The target is phospholipase A(2) from Ceratopteris richardii.

Target sequence: MAPGTRTVLPLLVLLLSAEWFLQALHPSQALLVDPKTAKSLIYGLSSAAVEAHIGCSTVCESEFCSVAPLMRYGKYCGLGYTGCPGEAPCDGLDACCLAHDVCIGSSWENLLNKKCNWELLHCVRAYRKSRANQFPGNTCDIRDVEFNIETAMRIALNL

Starting minibinder sequence: NKEEEIIELKKIYPYLQPIVKKIYLEGDDDDDDYDDDDDDPLVNYERGQKFLDQVFQYSLAKL

This is the structural model for those sequences.
């Protein structure tokens, strides 16, 4: 399993939904997916995410921040992107992503966990209001990183 | 099979469009004290649409 696939996980669950065609326009029923199909697709996408980043991170990265599904920020922020056990987050924003990775854990039923996602949203907002510096060497526009995470979490919370 | 998954992806995407509109143009009821960060709500809506398009294209490429 691929813990830490936060920015795309809610949409990945939507992609795994095995909707009836007649029910596609009914929001209350549109997003249910049979467990076998969901499990298979989640594992497939997790494998692809691991392929994009082999292993866990020990280095603070800042890449693809304007292309949300490819974004890698810090050690913990990004699809299929997480830090090695014990790695300190690179800054306060990266710490938000670490906390989310821990909250979600390895269980696929936590992909749309509203508590975990709400906590990430508010952690990012608190970081933004703090005006804290990013880690040295960051090349991302931090507003892009914040926007990507907030948009993903707000979409997930409205599902 | 991949064809069925592509069809389901295309069905789900239109449900996400109204959510982005709710978030950035209408305002959602959950935590609406989001800072006015100088951006026009229409600009944020366009950024949200770009976000969805990127995720959609990424998901299609992975299927």
């Amino acid at each position: 399993m691929a813990p830490g696939t936060r920015t795309v996980l809610p949409l990945l669950v939507l992609l795994l939904s095995a909707e009836w065609f007649l029910q596609a326009l009914h929001p209350s029923q549109a997003l249910l997916v049979d467990p076998k199909t969901a499990k298979s697709l989640i594992y497939g996408l997790s494998s692809a995410a691991v392929e994009a980043h082999i292993g866990c991170s020990t280095v603070c990265e800042s890449e693809f921040c304007s292309v949300a599904p490819l974004m890698r920020y810090g050690k913990y922020c990004g699809l299929g992107y997480t830090g090695c056990p014990g790695e300190a987050p690179c800054d306060g924003l990266d710490a938000c992503c670490l906390a989310h990775d821990v909250c979600i854990g390895s269980s696929w039923e936590n992909l749309l966990n509203k508590k975990c996602n709400w906590e990430l949203l508010h952690c990012v907002r608190a970081y933004r209001k703090s005006r804290a510096n990013q880690f040295p060497g960051n090349t991302c526009d931090i507003r892009d990183v914040e926007f990507n995470i907030e948009t993903a979490m707000r979409i997930a919370l409205n599902l | 099979n991949k064809e069925e998954e592509i069809i389901e992806l295309k069905k789900i995407y239109p449900y996400l469009q109204p959510i982005v509109k709710k978030i950035y143009l209408e305002g959602d009821d959950d935590d609406d004290d989001y800072d006015d960060d100088d951006d026009d709500p229409l600009v944020n809506y366009e950024r949200g649409q770009k976000f969805l398009d990127q995720v959609f294209q990424y998901s299609l490429a992975k299927l």

Every structure and outcome here is a computed prediction, and none has been measured at the bench.

## Variant 1: K50R

What is modeled here is K50R, and it appears to leave binding essentially unaffected. Binder K50, in helix 2, only grazes target S66, and arginine keeps the charge without finding a lasting partner. The pose shifts and binder K62 leaves target A48, suggesting that neither contact matters much. The starting design remains the running best.

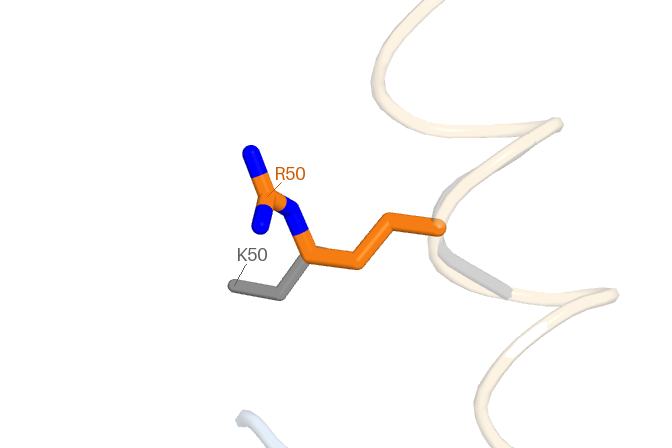
K50R, with the old binder laid onto the new pose and no target residue near enough to draw; close-ups show old side chains in gray, new ones in orange and target residues in blue. Here and below, any dashes link polar atoms that lie close in one sampled model; a bond that most other predictions lack is treated as absent in the text.

## Variant 2: I19S/K62M

The I19S/K62M variant is predicted to bind far worse. Binder I19, in helix 1, lies against target I155 and N158, while K62, in helix 2, meets target A48. The variant cannot be placed reliably, so its contacts are unknown. Small, polar serine is a plausible poor match for I155, but the two mutations are not separated.

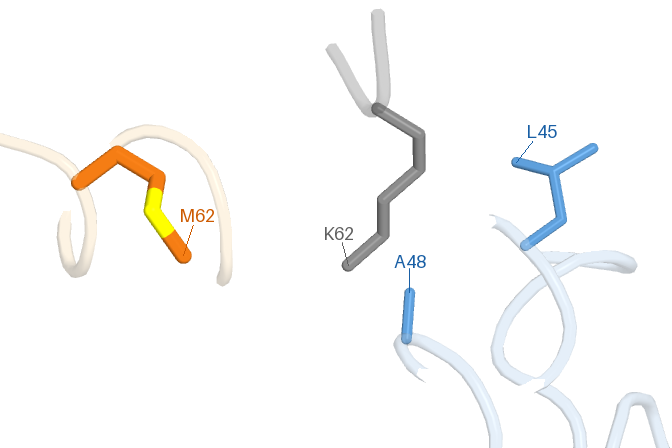
K62M laid onto the earlier pose, with target L45 and A48.

## Variant 3: Y15H/L52R

In predicted binding, Y15H/L52R is a large step backward from the running best. Binder Y15, in helix 1, has no stable target contact, whereas L52, in helix 2, rests against target I155. No trustworthy pose emerges. A charge beside that hydrophobic residue may be costly, though the histidine could also contribute.

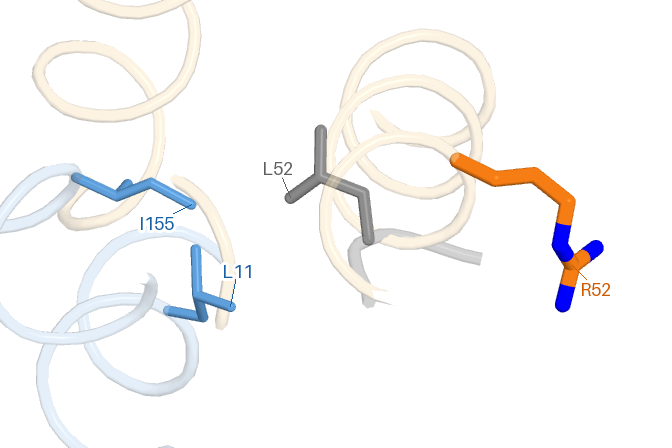
L52R laid onto the earlier pose, with target L11 and I155.

## Variant 4: I19W

Predicted affinity after I19W is sharply reduced. Isoleucine contacts target I155 and N158, but tryptophan only brushes N158. As the pose shifts, binder V20 leaves I155, K22 loses its hydrogen bond to N158, and D28 loses its salt bridge to target R154. The large ring seems not to fit, displacing its neighbors too.

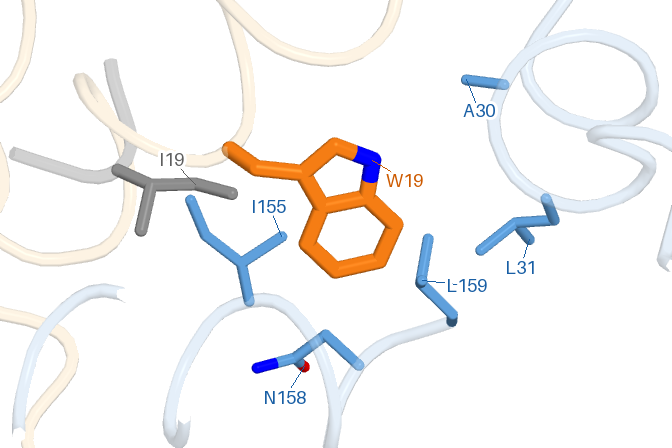
I19W with target A30, L31, I155, N158 and L159.

## Variant 5: E8S/I19S

Here the model considers E8S/I19S, which appears to impair binding severely. Binder E8, in helix 1, has no lasting target contact, and again no dependable pose is found. Both serine-19 variants fare badly with different partners, which points toward lost hydrophobic contact with target I155 without proving it.

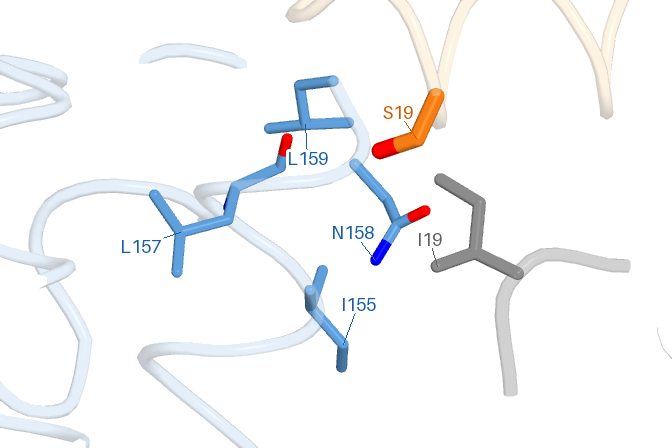
I19S laid onto the earlier pose, with target I155, L157, N158 and L159.

## Variant 6: D30F

The D30F variant is predicted to bind better. D30, in the binder's acidic loop, only skims target W118 and L157, nonpolar company for a carboxylate. Phenylalanine settles against L157 and N158, and its backbone hydrogen-bonds to target R125. In the shifted pose, binder D31 gains a salt bridge to target R154 and binder N44 reaches target F147. The ring probably anchors the loop by covering hydrophobic surface. This variant becomes the running best.

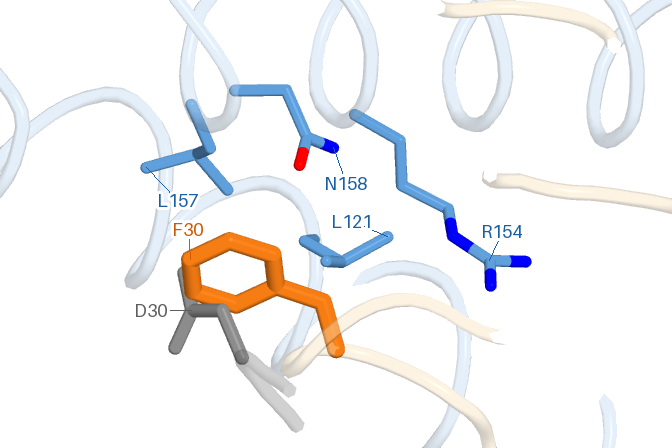
D30F, with the old binder laid onto the new pose, and target L121, R154, L157 and N158.

## Variant 7: D28E/V55A

For modeled binding, D28E/V55A is a step backward. Binder loop residue D28 forms a salt bridge with target R154 and a hydrogen bond with N158, and the longer glutamate keeps neither. In helix 2, valine and alanine at 55 both just graze target P69.

The pose shifts, with binder D29 reaching R154 and D31 hydrogen-bonding to target H122. However, the D31–R154 salt bridge goes, as do backbone hydrogen bonds from binder I23 to R154 and from F30 to R125. Side-chain length at 28 probably matters, although V55A may share the cost.

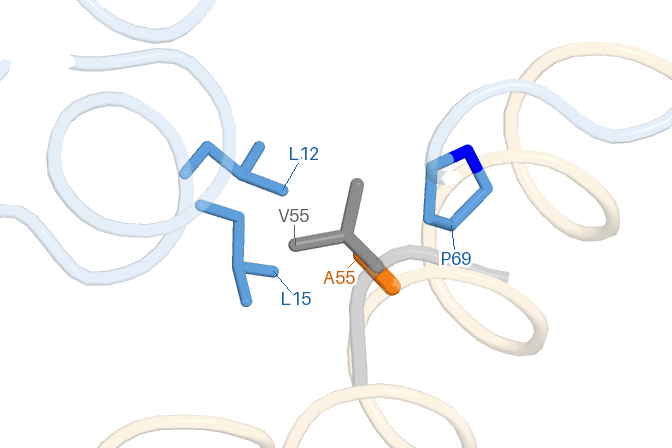
V55A, with the old binder laid onto the new pose, and target L12, L15 and P69.

## Variant 8: L52E

Expected affinity after L52E is reduced. In the running best, binder L52 touches target I155 only lightly; glutamate makes no persistent contact, and the pose moves. So small a contact hardly explains the loss. Together with the L52R-containing variant, it suggests that either charge is unwelcome here, perhaps because leucine also supports the binder's fold.

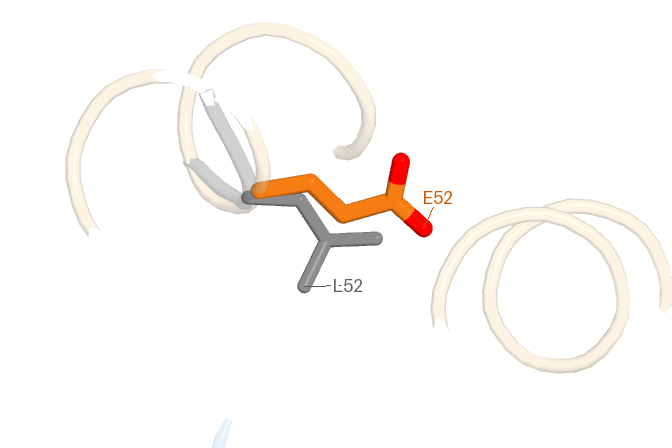
L52E, with the old binder laid onto the new pose and no target residue near enough to draw.

## Variant 9: D39Y/P41A

Modeling D39Y/P41A leaves binding apparently unchanged. Neither binder position, 39 in the loop or 41 in helix 2, engages the target before or after. A new aromatic ring evidently offers little without a surface to cover. The pose shifts and binder N44 leaves target F147 at no clear cost. The pair is not kept.

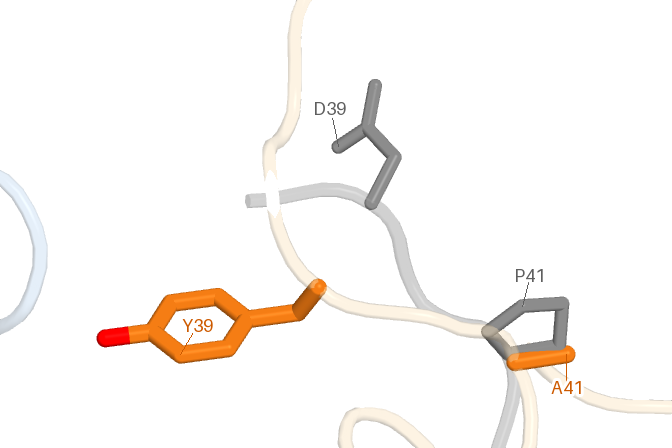
D39Y/P41A, with the old binder laid onto the new pose and no target residue near enough to draw.

## Variant 10: N1S

The N1S variant is predicted to bind about as well as the running best. One small polar residue replaces another at the binder's N-terminus, and neither holds a target contact. N1 stays.

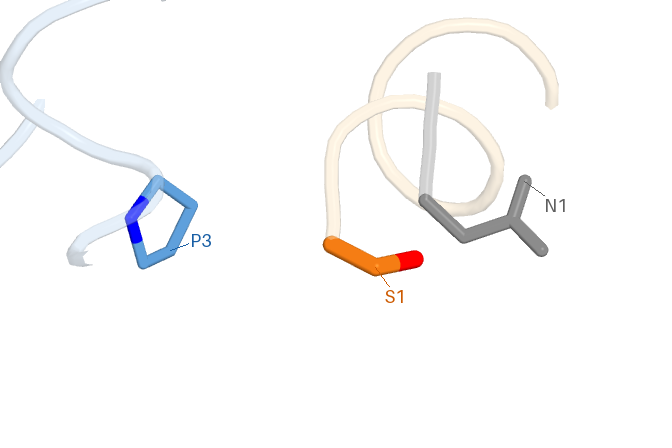
N1S, with the old binder laid onto the new pose, and target P3.

## Variant 11: I23Q/D32Y

In computed binding, I23Q/D32Y falls far behind the running best. Binder I23, in helix 1, lies against target R154 and I155. Glutamine keeps the R154 contact and backbone hydrogen bond but loses I155. Binder loop residue D32 forms salt bridges with target R125, R128 and K129; tyrosine leans on the arginines but cannot pair with their charge.

The shifted pose adds a salt bridge from binder E4 to target K36 and a backbone hydrogen bond from F30 to R154, while the K22–N158 bond disappears. Losing an acid at this basic patch is a plausible cause, but neither mutation is isolated.

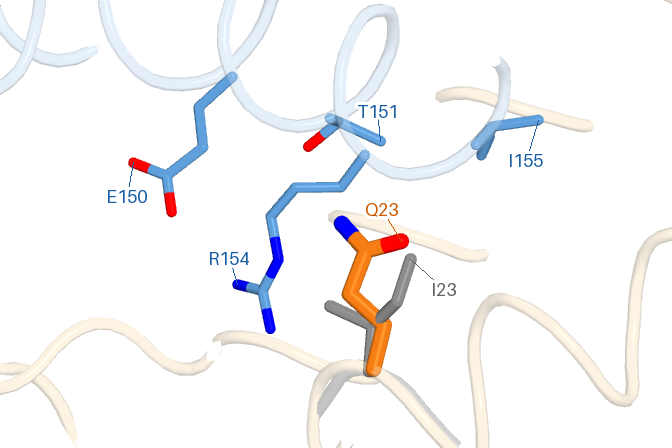
I23Q, with the old binder laid onto the new pose, and target E150, T151, R154 and I155.

## Variant 12: I23V/R47N

Predicted affinity after I23V/R47N is about the same. Valine, like glutamine, keeps the interactions with target R154 and loses I155, although binder L52 now rests on I155 in the shifted pose. Losing that contact at 23 therefore need not be damaging. In helix 2, asparagine gives up binder R47's salt bridge to target D144 but stays against F147. Neither mutation is carried forward.

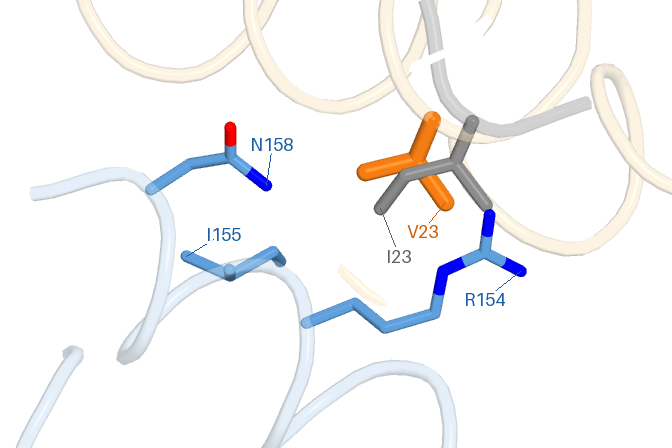
I23V with target R154, I155 and N158.

## Variant 13: Y58F

The mutation modeled here is Y58F, and it appears to have little effect on binding. Both rings, in the binder's helix 2, lie against target P69, L70 and L79, and the shifted pose brings binder L52 onto target I155. This nonpolar patch seems to need no hydroxyl. Y58 is retained.

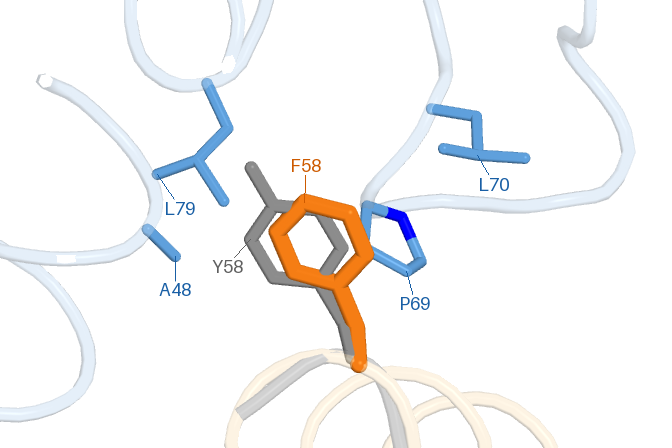
Y58F, with the old binder laid onto the new pose, and target A48, P69, L70 and L79.

## Variant 14: P14K/E46K

The P14K/E46K variant is expected to bind better. Neither binder position, 14 in helix 1 or 46 in helix 2, holds a target contact before or after. The pose shifts and binder N44 leaves target F147, so contacts do not explain the gain. Removing proline may steady helix 1, or the lysines may offset the binder's negative charge. Both mutations enter the running best, with no way to divide the credit.

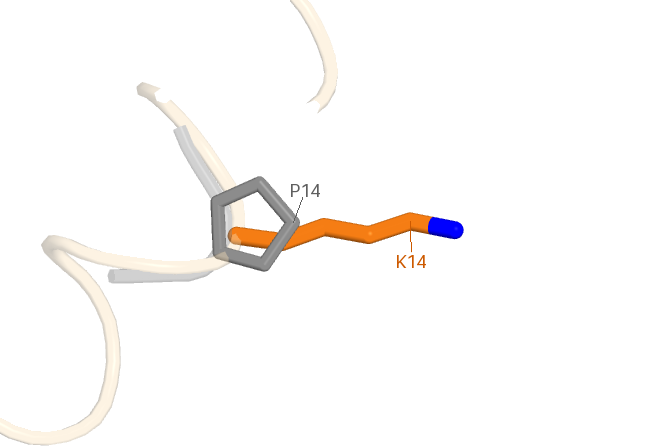
P14K, with the old binder laid onto the new pose and no target residue near enough to draw.

## Variant 15: I12L/I19L

In predicted binding, I12L/I19L is neither a gain nor a loss. In helix 1, binder residue 12 trades target L12 for L14 and A38. Residue 19 keeps target N158 and trades I155 for L159. The pose shifts, adding a salt bridge from binder D39 to target R143. Unlike serine or tryptophan, leucine preserves both size and hydrophobicity at 19, which may explain the tolerance. The isoleucines stay.

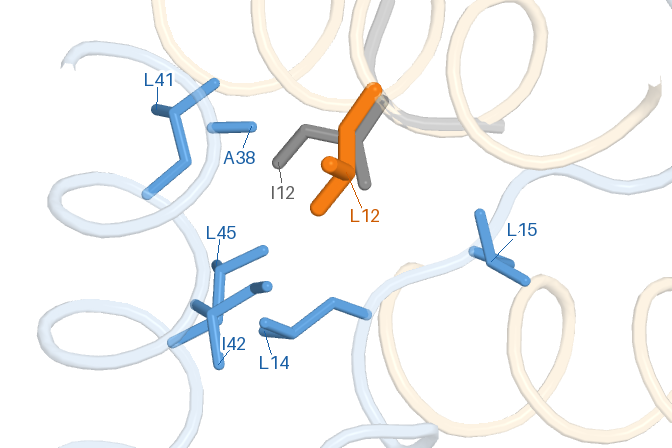
I12L, with the old binder laid onto the new pose, and target L14, L15, A38, L41, I42 and L45.

## Variant 16: R47L

Modeled affinity after R47L is essentially unchanged. The pose shifts, and leucine, like asparagine earlier, stays against target F147 without the salt bridge to D144. That ion pair appears dispensable. R47 remains.

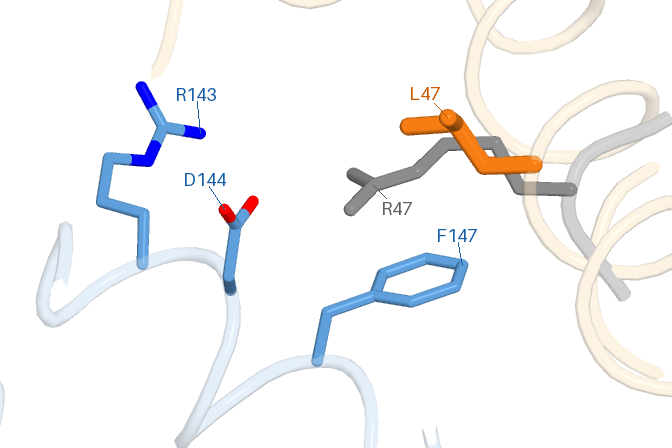
R47L with target R143, D144 and F147.

## What the target asks of a binder

The best design overall carries P14K/D30F/E46K. It has a confidently modeled interface and is predicted to bind far better than the start.

Final sequence: NKEEEIIELKKIYKYLQPIVKKIYLEGDDFDDDYDDDDDDPLVNYKRGQKFLDQVFQYSLAKL

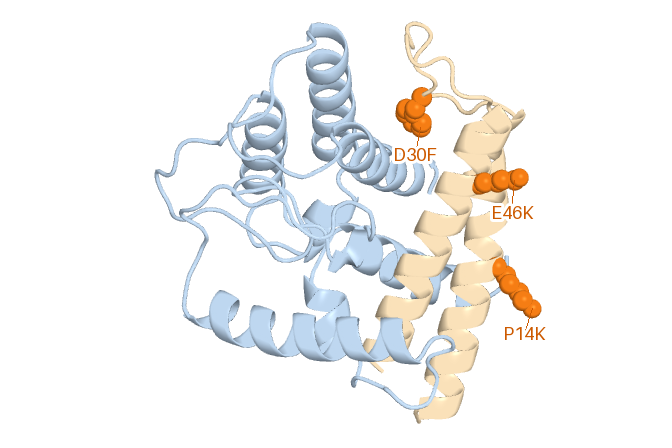
The final complex, with the target in pale blue, the binder in pale orange and side chains that differ from the start as orange spheres.

The predictions favor hydrophobic cover around target I155, supplied by binder I19, V20, I23 and F51. Position 19 suits a medium aliphatic side chain, and valine is tolerated at 23 alongside R47N. Either tyrosine or phenylalanine serves at 58, against target P69, L70 and L79. Binder Y24 hydrogen-bonds to target T151 and Q54 to the backbone of target S66 and A68, though these two, like V20 and F51, are never varied.

In the loop, the predictions favor an aromatic ring at 30, against target W118, L157 and N158, with acids facing basic residues. In the final design, binder D28 and D31 pair with target R154, D32 with K129, and D36 with R131. The lysines at 14 and 46 are favored as a pair, while position 47 needs no charge.

The clearest things to avoid are tryptophan at 19 and glutamate at 52. The predictions also argue against I19S, L52R, D28E, I23Q and D32Y, although each appears only alongside another mutation.